The target is the polymerase nucleotidyl transferase domain-containing protein from bacterium BMS3Abin04.

Target sequence: MVTRETRLIIKKYILELEKNGLEISKVFLFGSHAYGTPSKDSDIDLLIISPQFDSKDREKYSAILWMATETVDYLIEPIGVGENFFNSNEFSPLLDLVKAKGLEIAA

Starting minibinder: MNPEELVAELQARLDRAIEEILKDNPGFDIRVTVRLVGPDDDDDDEAIIRFRIRNRDLYASQKFKFDLGDVDGAFDEGRDKLLRKIDKLQ

Co-folded model of the target and the binder:
């Protein structure tokens, strides 16, 4: 189960992303915090789905992902993906794993 | 060397390493920037490495601070972290 502390950190990060203009469709937690045995030093692996990563301004929006970790928690390791690729049938071991074992974070 | 020269050296070494890595990982686009932490007297000897990593439409970034007194260590750790991230994004 995801600890209360980790859930609070993730919610703070989501709020920071939205404050900076990122439109978030879905967030998944994956990696050791979702289905492993996390330690105090384990990365908080997040997949962030946004329609803005499908846009011509996607580099601007991807920069928000990393800048927000500086404000919230350095352990956060975000990966951004557009809705088109996330909903596609293209082969991606990462997306297959997240869809199979990831935990969707409710707002 | 002064801090700016150390940053430039580390930048060039990491750029060359990325060139070699991309030969084995042709689907990736990887960029690195190395910059000094601001003009705070306590942090004059620190810098930040930032990798921007793209594989198709997956977008990731890494950053970490390092001590400019150990540029060789910073290069080794940066390269190792980058290789692990590439594996995760397969």

All structures and binding effects described here were predicted by computation, and none was measured.

## Variant 1: L58Q

The replacement L58Q was predicted to destabilize the complex severely. In the starting design, which served as the first template, Leu58 on the binder's third strand nestled against the target's Ile79, Val81, Phe85, Leu94 and Leu95. With glutamine, no reliable binding arrangement emerged, probably because a polar amide is a poor partner for such a hydrophobic patch.

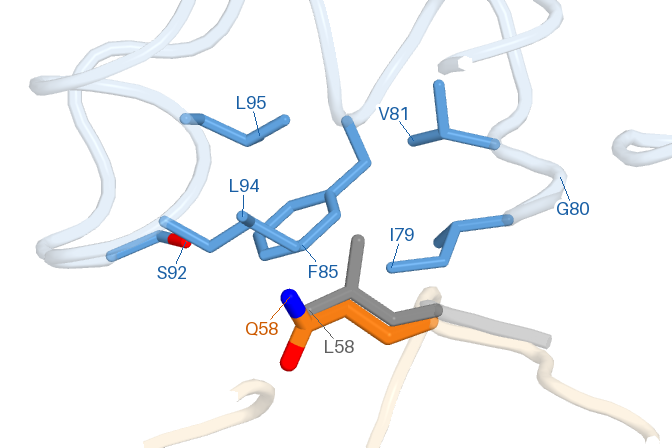
L58Q overlaid on the template's pose near Ile79, Val81, Phe85, Leu94 and Leu95, with the old side chain gray, the new one orange and target residues blue. In every panel, a dashed line is a polar contact in that particular model; the text counts only contacts that most of the models share.

## Variant 2: S61A + K63R

With S61A + K63R, predicted affinity increased, and this variant became the template. Both positions lie on the third strand. Ala61 rested against the target's Trp66 as serine had, but without a polar hydroxyl. Arg63 kept lysine's salt bridge to the target's Glu70 and also reached Tyr74. Elsewhere, the binder's Arg54 no longer sat near the target's like-charged Arg58. Either replacement could have supplied the gain.

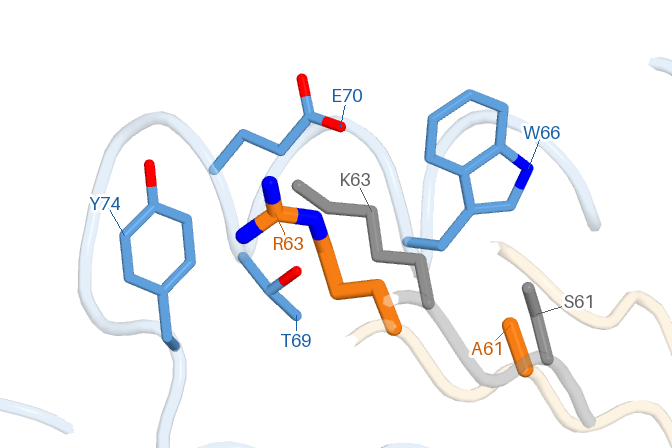
S61A + K63R beside the target's Trp66, Thr69, Glu70 and Tyr74.

## Variant 3: K65R

K65R left predicted affinity essentially unchanged, and the template stayed. Neither lysine nor arginine at this third-strand position made a lasting contact with the target, so trading one positive side chain for another apparently mattered little.

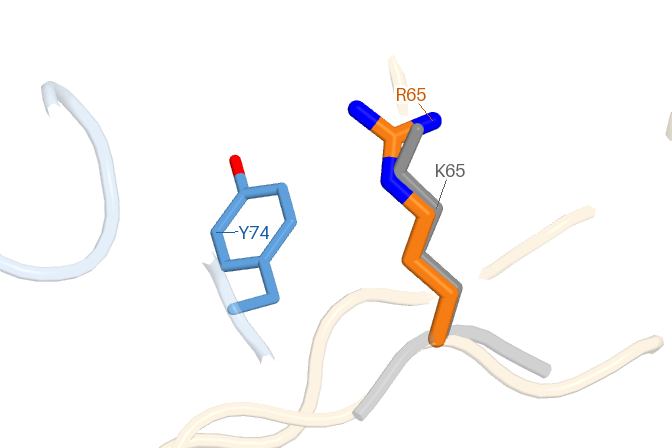
K65R with the target's Tyr74.

## Variant 4: Q90Y

The variant carrying Q90Y was predicted to bind about as well as the template and was set aside. Gln90, the binder's last residue, only grazed the target's Ser92, Pro93 and Leu94. Tyr90 used its backbone to hydrogen-bond with Ser92 and with the backbone of Leu94, while the binder's Leu58 lost contact with the target's Ile79. The gains and the loss may have cancelled.

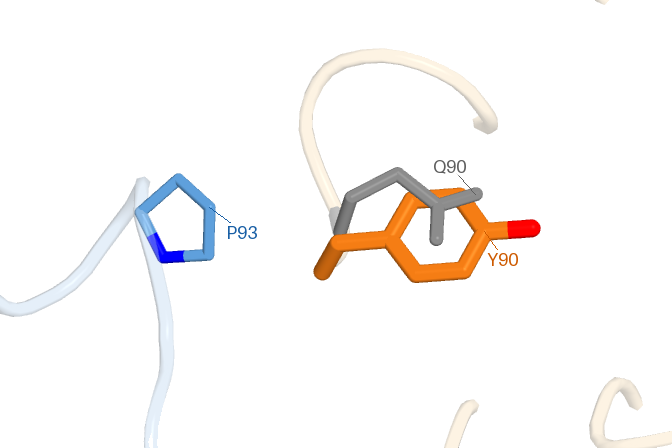
Q90Y next to the target's Pro93.

## Variant 5: R54Q + D57E

Together, R54Q + D57E had no appreciable effect on predicted binding, so neither was kept. On the second strand, Arg54 had no persistent contact in this template, and glutamine just brushed the target's Ser62. In the following loop, Glu57 lay against the target's Phe85 as aspartate had. The binder's Ala61 and Gln62 gained hydrogen bonds to the target's Pro78 backbone and Glu77, respectively, but its Leu58 slipped away from Leu94.

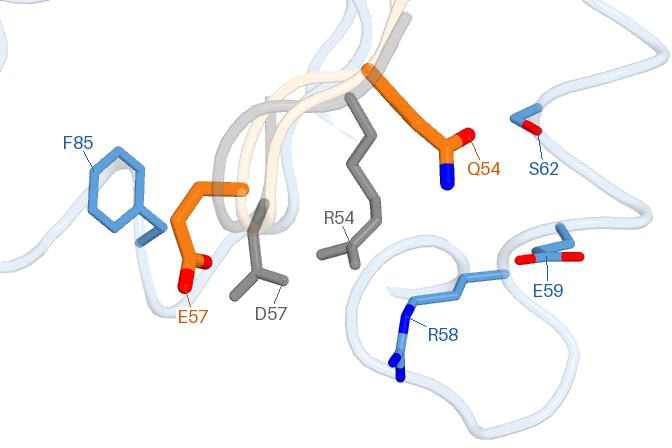
R54Q + D57E with the target's Arg58, Glu59, Ser62 and Phe85.

## Variant 6: Y59V

Y59V was predicted to bind worse and was dropped. The binder's Tyr59, on the third strand, lay against the target's Phe53, Arg58, Ser62 and Gly80, and formed a backbone hydrogen bond with Gly80. Valine preserved most of this but fell short of Arg58, suggesting that side-chain reach matters here. The binder's Leu58 also lost the target's Ile79, and its Arg54 again approached the target's positively charged Arg58.

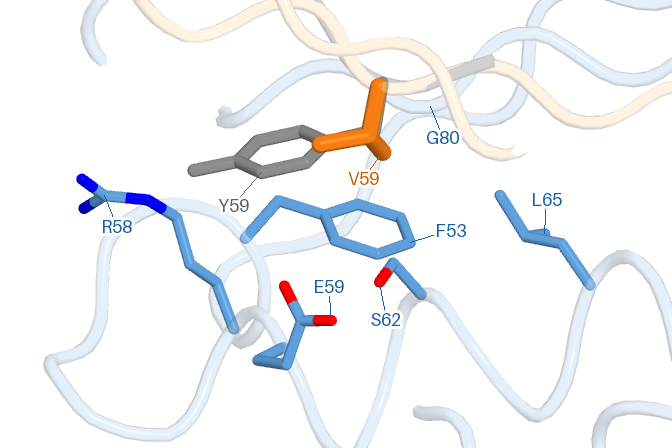
Y59V among the target's Phe53, Arg58, Ser62 and Gly80.

## Variant 7: R56W + A61I

Predicted affinity decreased with R56W + A61I, which was not carried forward. In the template, the binder's loop residue Arg56 hydrogen-bonded to the backbone of the target's Phe91, and Ala61 sat against the target's Trp66. The variant could not be placed on the target with confidence. Losing that hydrogen bond or crowding Trp66 could each be responsible.

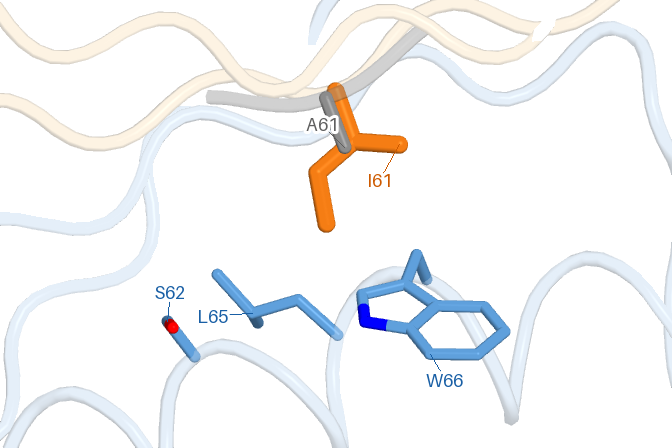
The A61I replacement near the target's Ser62, Leu65 and Trp66.

## Variant 8: D57E

On its own, D57E was predicted to stabilize the complex, and it entered the template. The slightly longer acidic side chain still leaned on the target's Phe85. As in variant 5, the binder's Gln62 gained a hydrogen bond to the target's Glu77 and its Leu58 lost Leu94. The binder's Arg54 now lay near both Arg58 and Glu59 of the target, forming a salt bridge with the latter. These shifts give no clear reason for the gain, though the comparison suggests that R54Q had offset it earlier.

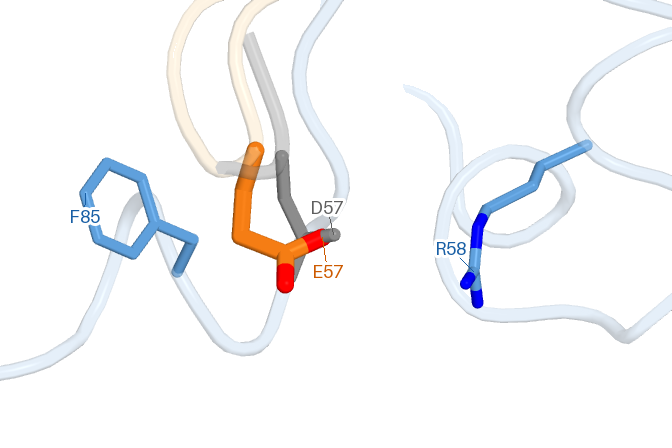
D57E with the target's Arg58 and Phe85.

## Variant 9: A60V + Q90A

A60V + A60's distant partner Q90A, tested together, sharply decreased predicted affinity, and both were discarded. In the template, third-strand Ala60 lightly touched the target's Pro78 and Ile79, while terminal Gln90 skimmed Pro93 and Leu94. The variant yielded no dependable model of the complex. A branched valine might not fit between the partners, but its effect cannot be separated from that of Q90A.

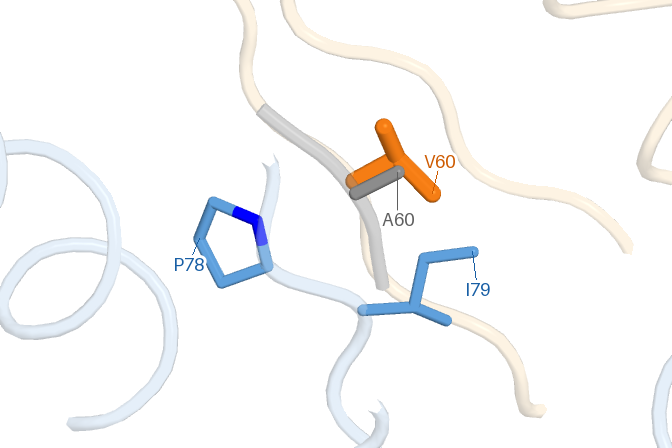
The A60V replacement facing the target's Pro78 and Ile79.

## Variant 10: Y59N

The binder with Y59N was predicted to bind worse, leaving the template in place. Tyr59 had both leaned on and hydrogen-bonded to the target's Arg58. Asparagine held on to the target's Phe53 and Gly80, even adding a hydrogen bond to the Gly80 backbone, but lost Arg58 and Ser62. The binder's Leu58 also parted from the target's Phe85. Like valine, asparagine seemed too short to fill the site.

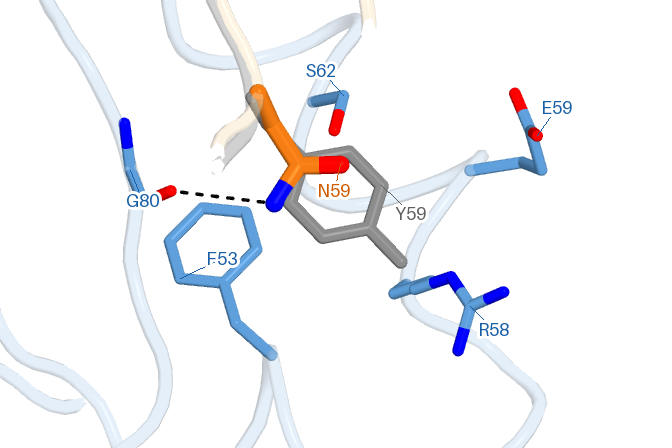
Y59N among the target's Phe53, Arg58, Ser62 and Gly80.

## Variant 11: R56V

A large drop in predicted affinity followed R56V, and the template kept its arginine. Arg56 had rested on the target's Phe85 while hydrogen-bonding to the Phe91 backbone. Valine still touched Phe85, but its side chain cannot donate a hydrogen bond. Hydrophobic contact alone was apparently not enough at this loop position.

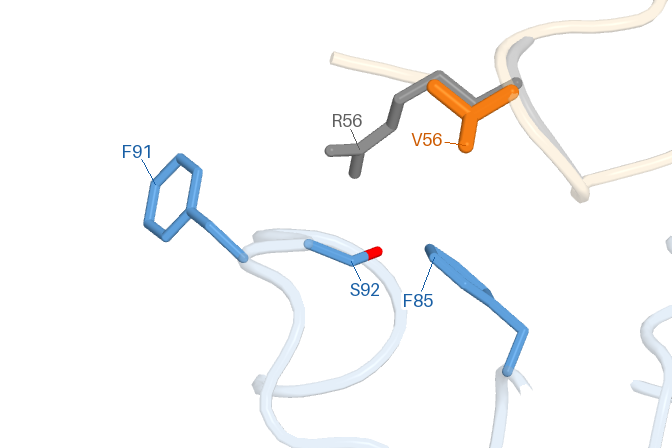
R56V near the target's Phe85, Phe91 and Ser92.

## Variant 12: R54V + Y59L

R54V + Y59L was predicted to leave the complex about as stable as before and was not adopted. Val54 gave up both arginine's salt bridge to the target's Glu59 and its unfavorable closeness to the target's Arg58. Leu59 lost tyrosine's hydrogen bond to Arg58 but still lay against the target's Phe53, Arg58, Ser62 and Gly80. This fits the idea that position 59 needs reach more than a hydroxyl, although the two replacements could have compensated for each other.

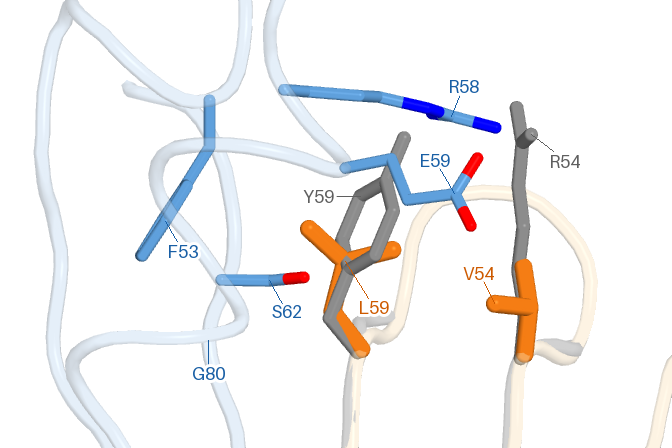
R54V + Y59L with the target's Phe53, Arg58, Glu59, Ser62 and Gly80.

## Variant 13: D67R

Predicted affinity held steady with D67R, and the template was retained. This third-strand position did not consistently touch the target as either aspartate or arginine, which probably explains why even a charge reversal went unnoticed.

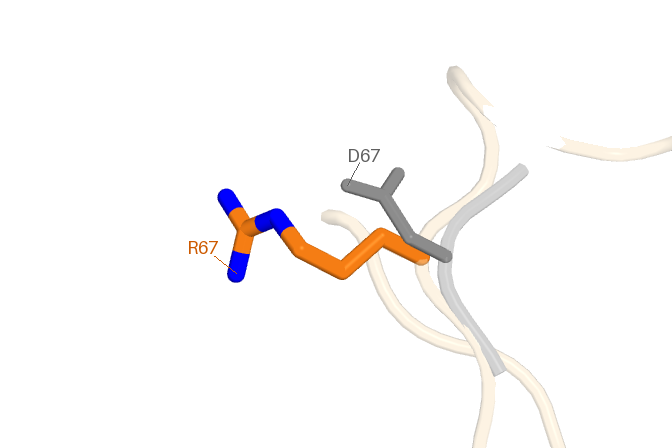
D67R, with no target residue close enough to be drawn.

## Variant 14: T33E

T33E made no real difference to predicted binding and was left out. On the binder's first strand, neither threonine nor glutamate engaged the target. The hydrogen bond from the binder's Gln62 to the target's Glu77 disappeared, suggesting that it contributed little by itself.

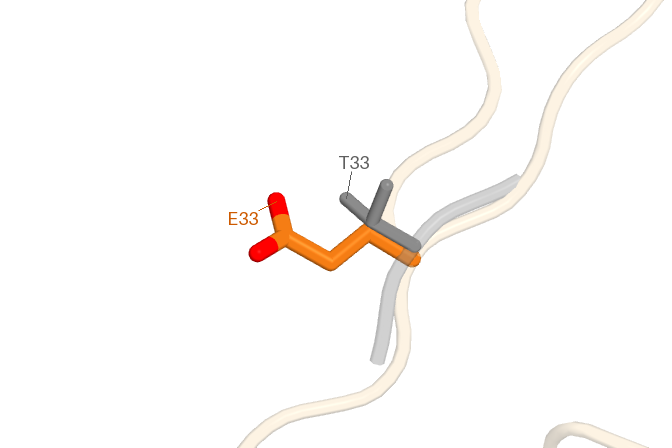
T33E, with no target residue within drawing range.

## Variant 15: R56A

R56A was predicted to destabilize the complex and was passed over. Alanine lost both arginine's contact with the target's Phe85 and its hydrogen bond to the Phe91 backbone, and the binder's Leu58 also came off Phe85. Together with R56V, this points to the value of a long hydrogen-bond donor here. The contacts do not explain why valine, which kept more of them, fared worse than alanine.

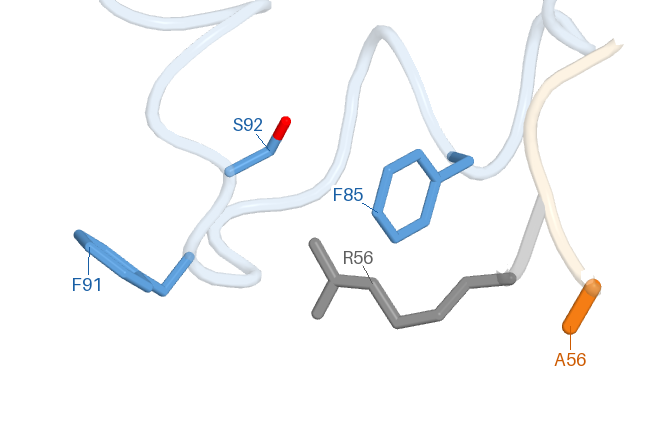
R56A near the target's Phe85, Phe91 and Ser92.

## Variant 16: A61I + R63E

For A61I + R63E, predicted affinity decreased, so the template stood. Ile61 remained against the target's Trp66. Glu63 also touched Trp66, but gave up arginine's salt bridge to the target's Glu70 and its packing and hydrogen bond with Tyr74. The binder's Tyr59 additionally lost packing against the target's Phe53 and Gly80. Repulsion from Glu70 is a plausible cause, as is the bulk of isoleucine, and neither replacement was tested alone.

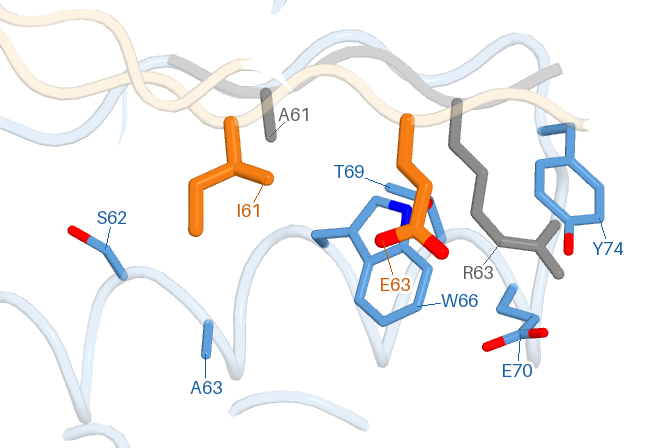
A61I + R63E with the target's Ser62, Trp66, Thr69, Glu70 and Tyr74.

## Variant 17: L58H + K85Y

The pair L58H + K85Y was predicted to bind far worse and was abandoned. In the template, Leu58 sat against the target's Ile79, Val81 and Phe85, and Lys85, on the binder's second helix, formed a salt bridge with the target's Glu77. No trustworthy bound structure was obtained for the variant. A polar histidine in the hydrophobic patch recalls L58Q, but removing the lysine's charge may also have hurt.

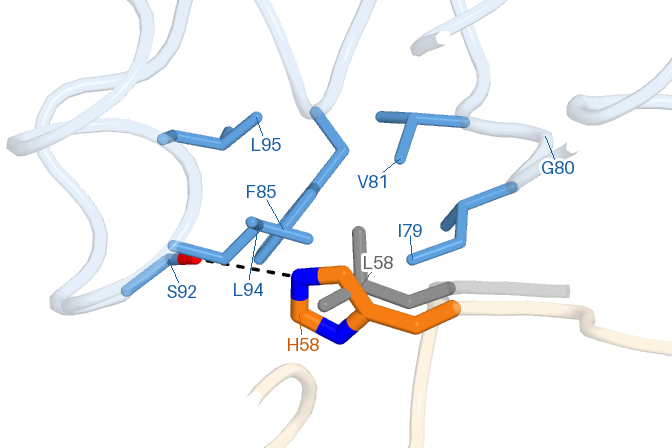
The L58H replacement near the target's Ile79, Val81, Phe85, Leu94 and Leu95.

## Variant 18: R63W

With R63W, the binder was predicted to bind about equally well, and the template did not change. Tryptophan lost the salt bridge to the target's Glu70 and the hydrogen bond to Tyr74, yet still lay against both residues. It also touched and hydrogen-bonded to the target's Thr69, while the binder's Lys88 gained a salt bridge to Glu77. A positive charge at position 63 therefore appeared dispensable.

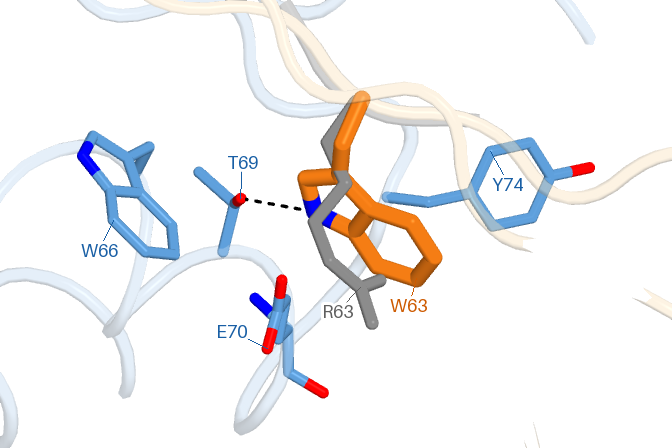
R63W beside the target's Trp66, Thr69, Glu70 and Tyr74.

## Variant 19: R63V

R63V increased predicted affinity substantially and became the template. Valine gave up arginine's polar bonds and nestled against the target's Thr69, Glu70 and Tyr74. Glu70 gained another salt-bridge partner in the binder's Arg35. The binder's Ala61 also settled against the target's Pro78 and its Lys85 paired with Asp45, although its Tyr59 lost packing with Gly80. Tryptophan had touched the same residues without a gain, so valine's compact, strand-favoring shape may have let the partners fit together better.

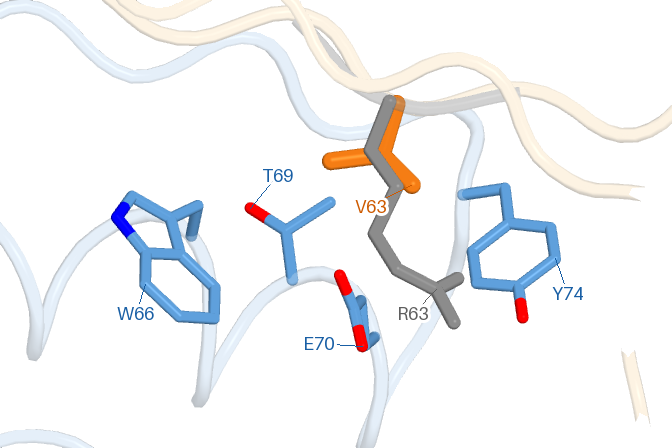
R63V beside the target's Trp66, Thr69, Glu70 and Tyr74.

## The final design

Variant 19 was the best design overall. It differed from the start by D57E + S61A + K63V and was predicted to bind far better, with a confidently modelled interface.

Final minibinder: MNPEELVAELQARLDRAIEEILKDNPGFDIRVTVRLVGPDDDDDDEAIIRFRIRNRELYAAQVFKFDLGDVDGAFDEGRDKLLRKIDKLQ

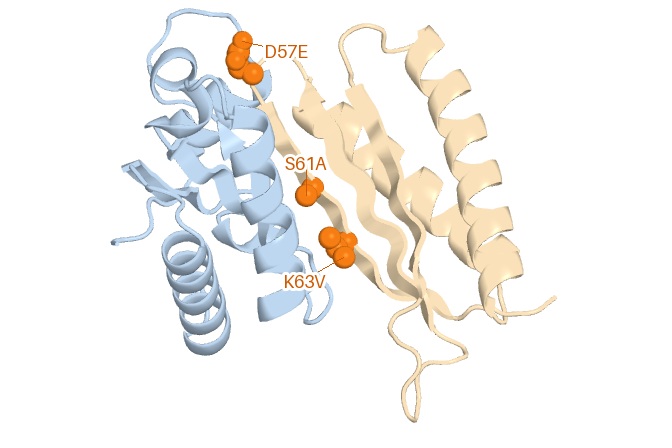
The final complex, with the target pale blue, the binder pale orange and side chains that differ from the start as orange spheres.

## What this target wants from a binder

The predictions favored an interface built around the binder's third strand, with backbone hydrogen bonds from Tyr59 to the target's Gly80 and from Ala61 to its Pro78. Binder position 58 called for hydrophobic leucine against the target's Ile79, Val81 and Phe85. Position 59 needed enough length to reach the target's Arg58, which tyrosine had and leucine apparently did too. At position 63, compact valine did best against the target's Thr69, Glu70 and Tyr74. Small residues looked safest at positions 60 and 61, though larger ones were tried only alongside other replacements.

In the binder's preceding loop, the predictions favored arginine at 56, able to reach the target's Phe91 backbone, and glutamate over aspartate at 57. Positive binder residues met the target's acidic groups in the final model: Arg35 and Arg50 at Glu70, Arg56 at Glu90, and Lys85 and Lys88 at Asp45, with Lys85 also at Glu77. Most of these pairings were not tested individually. The replacements tried alone at binder positions 33, 65, 67 and 90 made little difference.

The predictions argued most clearly against a polar residue at binder position 58 and short side chains at 56 or 59, and more tentatively against branched residues at 60 or 61 and a negative charge at 63.